# Editing a minibinder against the phosphatase CheC

The starting design is a 77-residue minibinder directed at CheC from Clostridiaceae, a phosphatase of the chemotaxis protein CheY-P.

Target sequence: MNYKDLTELQLDALREIGNIGAGNAATALSQMIQKRIDMSVPQVDILTIEDIVSKIGSEEEMVIAVVLRVLGDAPGNVMFLLTMESGYRLLELLIGGKVEGELNEYQLSAFQEIGNILTGAYLNSLVKLTGLTMISSVPAVSNDMLYPLMTTAFIESGQYDEYILSIDAKFLEGDKHIDGHFFYIPRPGSLEKLMERLGLM

Starting binder: RDLPFDFDFDFSGDPEAALEWLLDFLNFLGGDDPEFVDRFSDDLDELAEIAKSGDRVAFFKALLEIAKKMFRAYRKR

Predicted starting complex, target first:
Amino acid sequence: MNYKDLTELQLDALREIGNIGAGNAATALSQMIQKRIDMSVPQVDILTIEDIVSKIGSEEEMVIAVVLRVLGDAPGNVMFLLTMESGYRLLELLIGGKVEGELNEYQLSAFQEIGNILTGAYLNSLVKLTGLTMISSVPAVSNDMLYPLMTTAFIESGQYDEYILSIDAKFLEGDKHIDGHFFYIPRPGSLEKLMERLGLM
Amino acid sequence: RDLPFDFDFDFSGDPEAALEWLLDFLNFLGGDDPEFVDRFSDDLDELAEIAKSGDRVAFFKALLEIAKKMFRAYRKR
């Protein structure tokens, strides 16, 4: 599939996926944290792995990611990724108190639950707008350098020449910012199927 | 043809585990064709040397390029 051939209808549908997904994620965060979470207008792009690394920071930047597999009509990998700073803020909002240093087993388990809910919000927006069946696996949490982590998820998808769907949103509680990065890393053929469905709508 | 992938691959970011996965991937793509597998022996040797260096970013850059090369070669068969 050639990214340059996307119609205005497909581009608008991608933006709608972003708005619904990030909005649902903000709602889920508010319910989990028991505080009002506001959301910025999300940025939606189709990017390469190199573009994503440049946007987030450096290849060696430590990040927290929740990764799951998508089964069904458009299989691939889904990742919700946070910088360490954003991850700490999210944990502090959820559990109270200050969070610093290496994440312990309980903190990583909390991220597994947070990430499952947030990735579900984004995945549900994809399902809603495409009508495709997309079912998620049990998520895995990872705390590692950006480039090894992204590369591992990308390789496991089996797609090496295709672009990644990226949805970035800021989640706001008072003066605190949490930058959320959602990625859908499709298997060969999955992105084309999504775009065809969006074009029909 | 559909490519059944074994997704027991761990998200640890460990070069040794990733190299083992890549070898399994190559053997899967090659099937009964030893010339397909042999085509990548130099690439795998280079990757193993990078793994010994301890430079994880360099390792995963090379891993990605080699995996792309394998998949493209498979698609052309």

Below, target residues are marked as such, and all others belong to the binder. The binder's N-terminal loop lies against the target's strands, with Phe7 and Phe11 making backbone hydrogen bonds to target Arg69 and Ser142. Helix 3 runs along the target helix containing Tyr147 and Ile155 and reaches the loop around target Tyr160. Arg56, Lys61 and Arg72 form salt bridges with target Asp144, Glu59 and Asp161, respectively.

All structures and outcomes here are computed, and none has been confirmed by experiment. Each candidate is compared with the parent sequence, the best design up to that point.

## 1. Phe9Trp/Gly13Ala

The Phe9Trp/Gly13Ala substitution enhances predicted affinity for the target. In the N-terminal loop, Trp9 keeps its contact with target Thr152 and gains a backbone hydrogen bond to target Arg69. Gly13 only grazed the surface, whereas the Ala13 methyl group rests against target Pro148 and Leu149, a suitably nonpolar patch. Either edit could be responsible, and both enter the parent sequence.

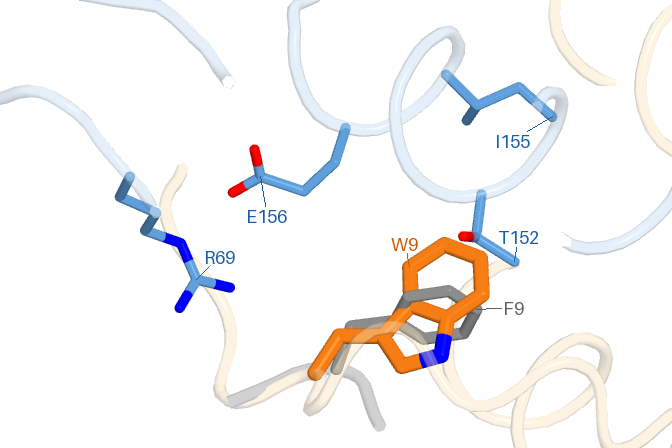
Phe9Trp near target Arg69, Thr152, Ile155 and Glu156, with the old side chain gray, the new one orange and target residues blue. Here and below, any dashes link polar atoms that lie close in one sampled model; the text follows the consensus of the predictions, so the two can differ.

## 2. Lys61Tyr

Applied to this binder, Lys61Tyr is predicted to be strongly detrimental to binding. Tyrosine at this helix 3 position still touches target Tyr147, but it replaces the salt bridge to target Glu59 with a hydrogen bond. An uncharged hydroxyl probably cannot make up for the lost charge pairing. Lys61 stays.

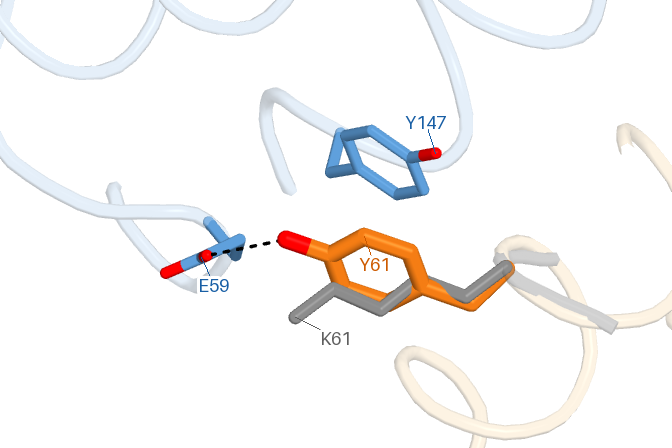
Lys61Tyr beside target Glu59 and Tyr147.

## 3. Phe5Leu/Phe60Gln/Lys61Asp

For this binder, Phe5Leu/Phe60Gln/Lys61Asp is expected to hinder binding severely. No reliable pose emerges, so only the old contacts can guide us. Phe5 was peripheral, but Phe60 covered target Tyr147, Pro148 and Thr151. Losing that ring and placing a negative charge near target Glu59 are both plausible causes. The parent sequence stands.

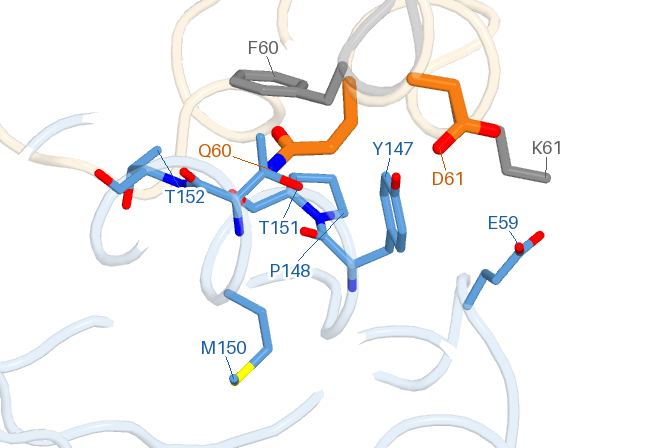
Phe60Gln and Lys61Asp, laid onto the earlier pose, near target Glu59, Tyr147, Pro148 and Thr151.

## 4. Leu3Met/Asp6Trp/Ala13Asn

The Leu3Met/Asp6Trp/Ala13Asn substitution reduces predicted affinity. Loop positions 3 and 6 skim the target both before and after. Asn13 leaves target Pro148 and Leu149 and only brushes target Asp144, suggesting that a polar amide suits this spot poorly. Trp9 and Phe11 also shift their contacts. None of the edits is kept.

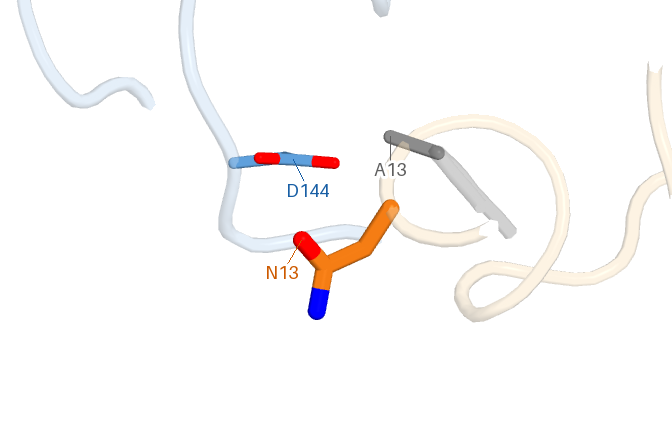
Ala13Asn near target Asp144, with the old binder laid onto the new pose.

## 5. Arg75Tyr

Applied to this binder, Arg75Tyr is predicted to be beneficial for binding. Arg75, near the end of helix 3, had no stable partner. Tyr75 lies against target Tyr160 and Pro188, whose rings offer good surfaces for an aromatic side chain. This added packing likely explains the gain, and Tyr75 joins the parent sequence.

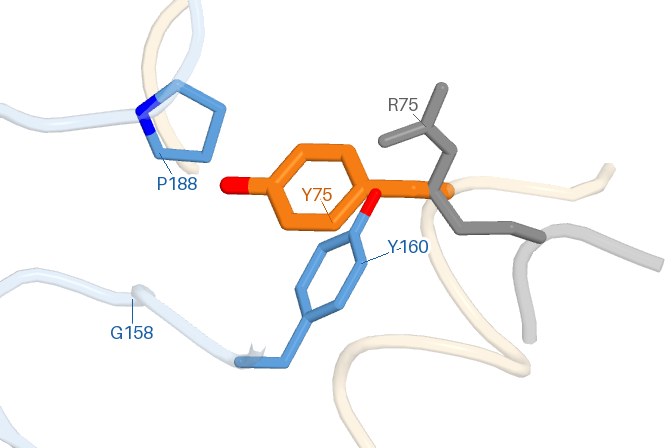
Arg75Tyr near target Gly158, Tyr160 and Pro188, with the old binder laid onto the new pose.

## 6. Phe11Arg/Leu64Asn/Tyr75Gly

For this binder, Phe11Arg/Leu64Asn/Tyr75Gly greatly hinders modelled binding. Phe11 nestled between the target's strands and helix, but Arg11 finds no lasting contact. Asn64 hydrogen-bonds to target Tyr147 while abandoning target Ile49, Phe154 and Ile155, and Gly75 loses the tyrosine's contacts. The combined loss of hydrophobic packing probably outweighs the new bond. The candidate is dropped.

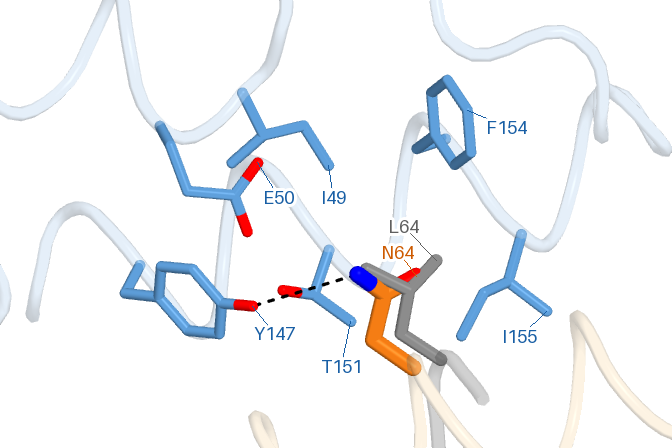
Leu64Asn among target Ile49, Tyr147, Thr151, Phe154 and Ile155.

## 7. Asp2Met/Trp9Tyr/Phe71Tyr

The Asp2Met/Trp9Tyr/Phe71Tyr substitution lowers predicted affinity. Position 2 contributes little contact in either form. Tyr9 retains target Thr152 but loses the backbone bond to target Arg69. On helix 3, Tyr71 keeps target Tyr160 while letting go of target Ile155 and Gly158. These losses cannot be weighed separately here, and the parent sequence is unchanged.

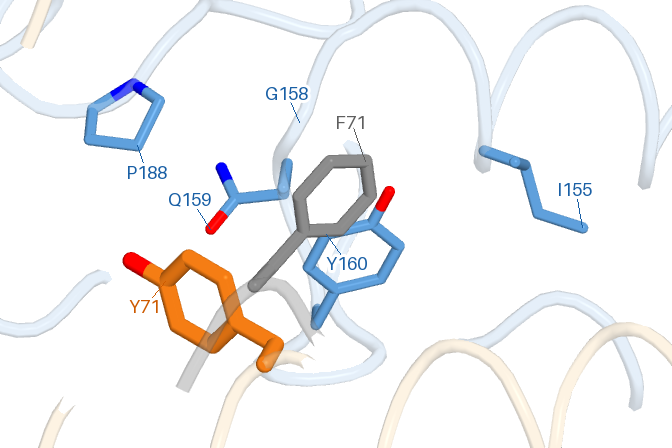
Phe71Tyr near target Ile155, Gly158 and Tyr160.

## 8. Trp21Tyr/Phe25Ile/Val57Ile

Applied to this binder, Trp21Tyr/Phe25Ile/Val57Ile is predicted to benefit binding. On helix 1, Tyr21 adds target Glu156 to its contact with target Ile155, which Ile25 merely grazes. On helix 3, Ile57 stays against target Glu59 and Glu60, and its extra carbon extends the contact to target Met145 and Pro148. Better filling of this nonpolar patch may help, though no edit is isolated. All three are carried forward.

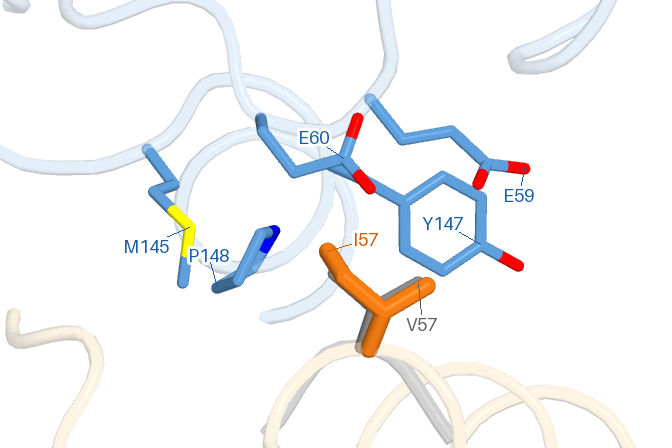
Val57Ile near target Glu59, Glu60, Met145 and Pro148.

## 9. Phe71Tyr

For this binder, Phe71Tyr alone is predicted to be binding-neutral. The ring keeps its contacts with target Gly158, Gln159 and Tyr160 and gains a hydrogen bond to the backbone of target Ile155. That bond may only repay the cost of taking the hydroxyl out of water. The result hints that candidate 7 suffered from its other edits, although its parent sequence differed. Phe71 remains.

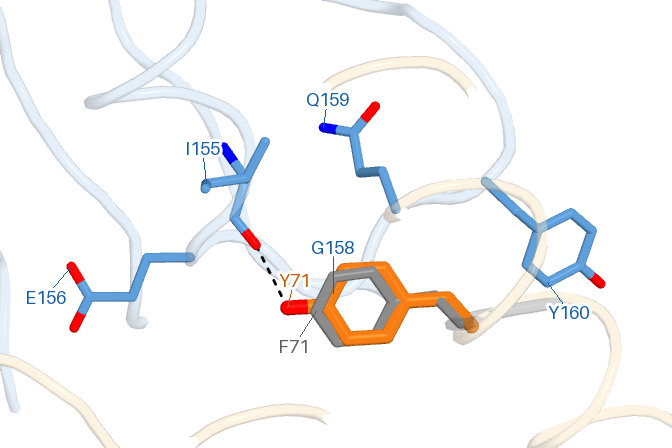
Phe71Tyr beside target Ile155, Gly158, Gln159 and Tyr160.

## 10. Leu3Phe/Trp9Phe/Ala13Leu

The Leu3Phe/Trp9Phe/Ala13Leu substitution reduces predicted affinity. Phe3 touches target Arg187 but loses the backbone hydrogen bond to it, while Phe9 occupies much the same site as Trp9. Leu13 reaches more of the target than alanine did, yet neighboring Ser12 loses its backbone bond to target Thr152. The added bulk may displace the loop. The edits are discarded.

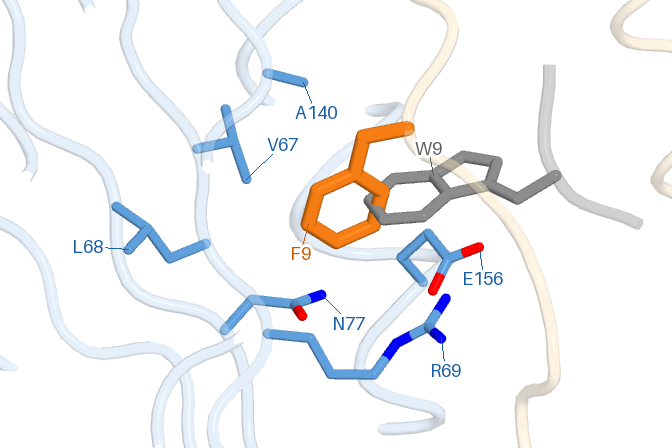
Trp9Phe near target Val67, Arg69, Asn77 and Glu156, with the old binder laid onto the new pose.

## 11. Phe60Leu/Leu63Gln/Lys68Leu

Applied to this binder, Phe60Leu/Leu63Gln/Lys68Leu is predicted to be highly detrimental to binding. All three edits lie on helix 3. The smaller Leu60 no longer reaches target Thr151, while Gln63 sits closer against target Ile155 than leucine did. Leu68 preserves contact with target Phe154 and Tyr160 but cannot form the salt bridge to target Glu162. The lost ring and charge are the likeliest causes. The parent sequence stands.

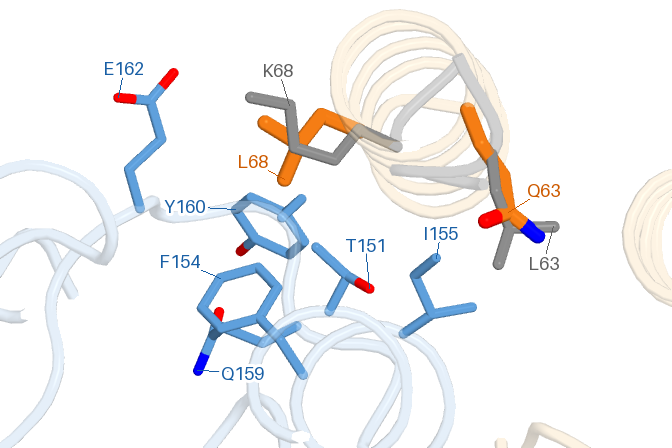
Lys68Leu and Leu63Gln near target Phe154, Ile155, Tyr160 and Glu162.

## 12. Arg1Lys/Phe5Leu/Ala51Ile

For this binder, Arg1Lys/Phe5Leu/Ala51Ile is expected to be binding-neutral. Neither position 1 nor position 51, on helix 2, steadily engages the target. Leu5 keeps target Arg187 and trades contact with target Glu156 for a backbone bond to target Arg69. Its apparent tolerance points to positions 60 and 61 as the trouble in candidate 3. Nothing is carried forward.

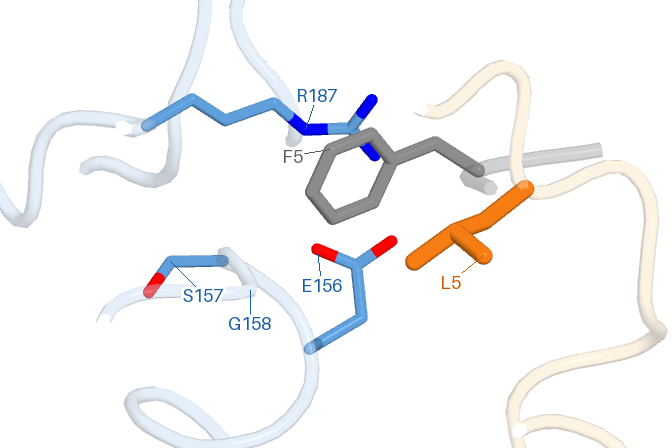
Phe5Leu near target Glu156 and Arg187.

## 13. Phe5Tyr/Arg72Pro/Tyr75Met

The Phe5Tyr/Arg72Pro/Tyr75Met substitution weakens predicted affinity. Tyr5 hydrogen-bonds to the backbone of target Glu156 but leaves target Arg187. Pro72 loses arginine's bond to the backbone of target Tyr160 and may distort helix 3. Met75 hardly meets that tyrosine and misses target Pro188. With Lys68 also slipping away, the hold around target Tyr160 appears to loosen. The candidate is set aside.

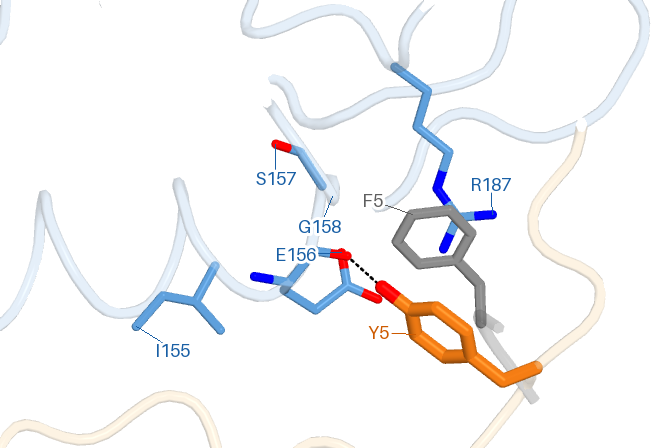
Phe5Tyr near target Glu156, Gly158 and Arg187.

## 14. Phe60Thr/Arg72Leu

Applied to this binder, Phe60Thr/Arg72Leu is predicted to be detrimental to binding. Thr60 touches the same target residues as phenylalanine, presumably with less buried surface. Leu72 stays against target Tyr160, but its side chain cannot hydrogen-bond to that residue's backbone. Phe11 also loses strand contacts. Either edit could be responsible, and neither is kept.

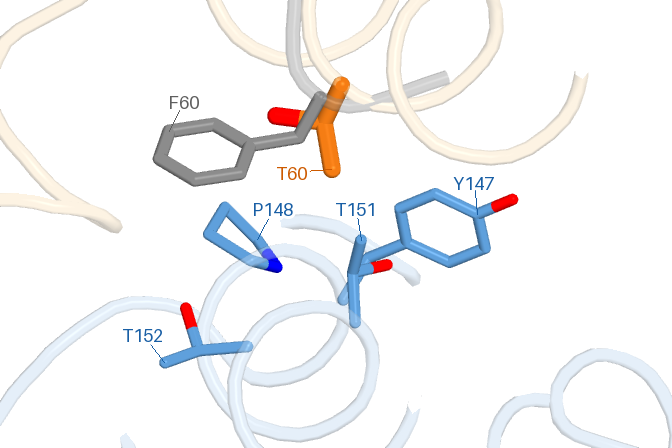
Phe60Thr against target Tyr147, Pro148 and Thr151.

## 15. Trp9Phe

For this binder, Trp9Phe alone is predicted to be binding-neutral. Phe9 gives up target Val67, Arg69, Asn77 and Ala153, keeps target Glu156 and picks up target Thr152. The contacts do not explain why this costs so little. The result suggests that position 13 mattered in candidate 1, and position 3 or 13 in candidate 10, although the backgrounds differ. Trp9 stays.

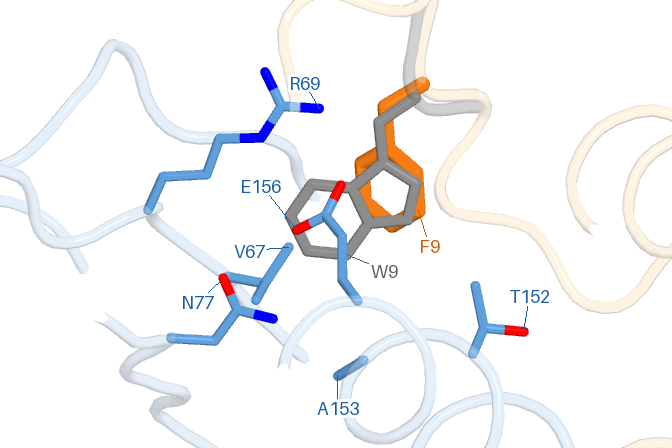
Trp9Phe near target Val67, Arg69, Thr152 and Glu156.

## 16. Phe7Leu/Leu63Gln

The Phe7Leu/Leu63Gln substitution is neutral with respect to predicted affinity. Position 7 bonds to target Arg69 through its backbone, which leucine does equally well. Gln63 again leans on target Ile155, where leucine made only glancing contact. This suggests that candidate 11 suffered mainly at position 60 or 68. The parent sequence is retained.

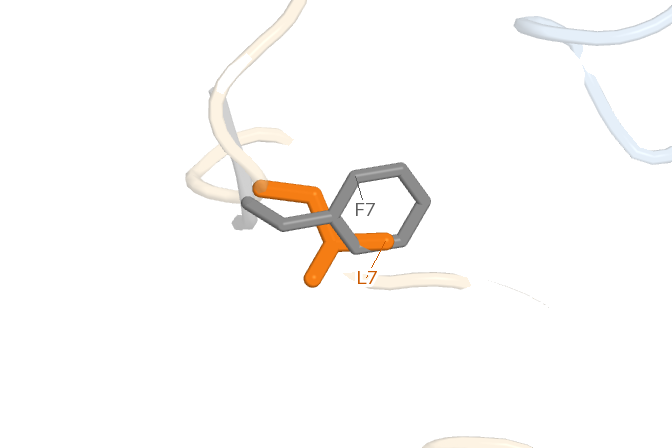
Phe7Leu, with no target residue close enough to be drawn.

## The resulting design

The best design is candidate 8, which carries Phe9Trp/Gly13Ala/Trp21Tyr/Phe25Ile/Val57Ile/Arg75Tyr. It is predicted to bind far better than the starting design, and its interface is modelled with confidence.

Final binder: RDLPFDFDWDFSADPEAALEYLLDILNFLGGDDPEFVDRFSDDLDELAEIAKSGDRIAFFKALLEIAKKMFRAYYKR

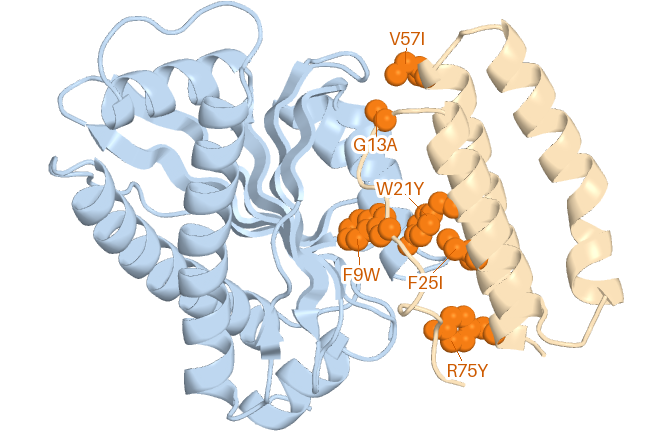
The whole final complex, with the target pale blue, the binder pale orange and the side chains that differ from the start as orange spheres.

## What this target wants from a binder

The clearest predictions, from single edits, favor a positive charge at position 61 facing target Glu59 and an aromatic ring at 75 against target Tyr160 and Pro188.

Combined edits give less certain support to the rest. They favor hydrophobic packing from Phe11 between the target's strands and helix, and from Ile57, Phe60 and Leu64 along that helix. They also favor a small nonpolar residue at 13, Lys68 paired with target Glu162, and Arg72 bonded to the backbone of target Tyr160. Position 9 accepts tryptophan or phenylalanine, 71 accepts phenylalanine or tyrosine, and 5, 7 and 63 appear to allow some variation.

The predictions argue against removing the charges at 61 and 68, putting small or polar residues at 11, 60 or 64, enlarging residue 13, and placing proline in helix 3. They give no reason to trade established packing or a salt bridge for a new hydrogen bond.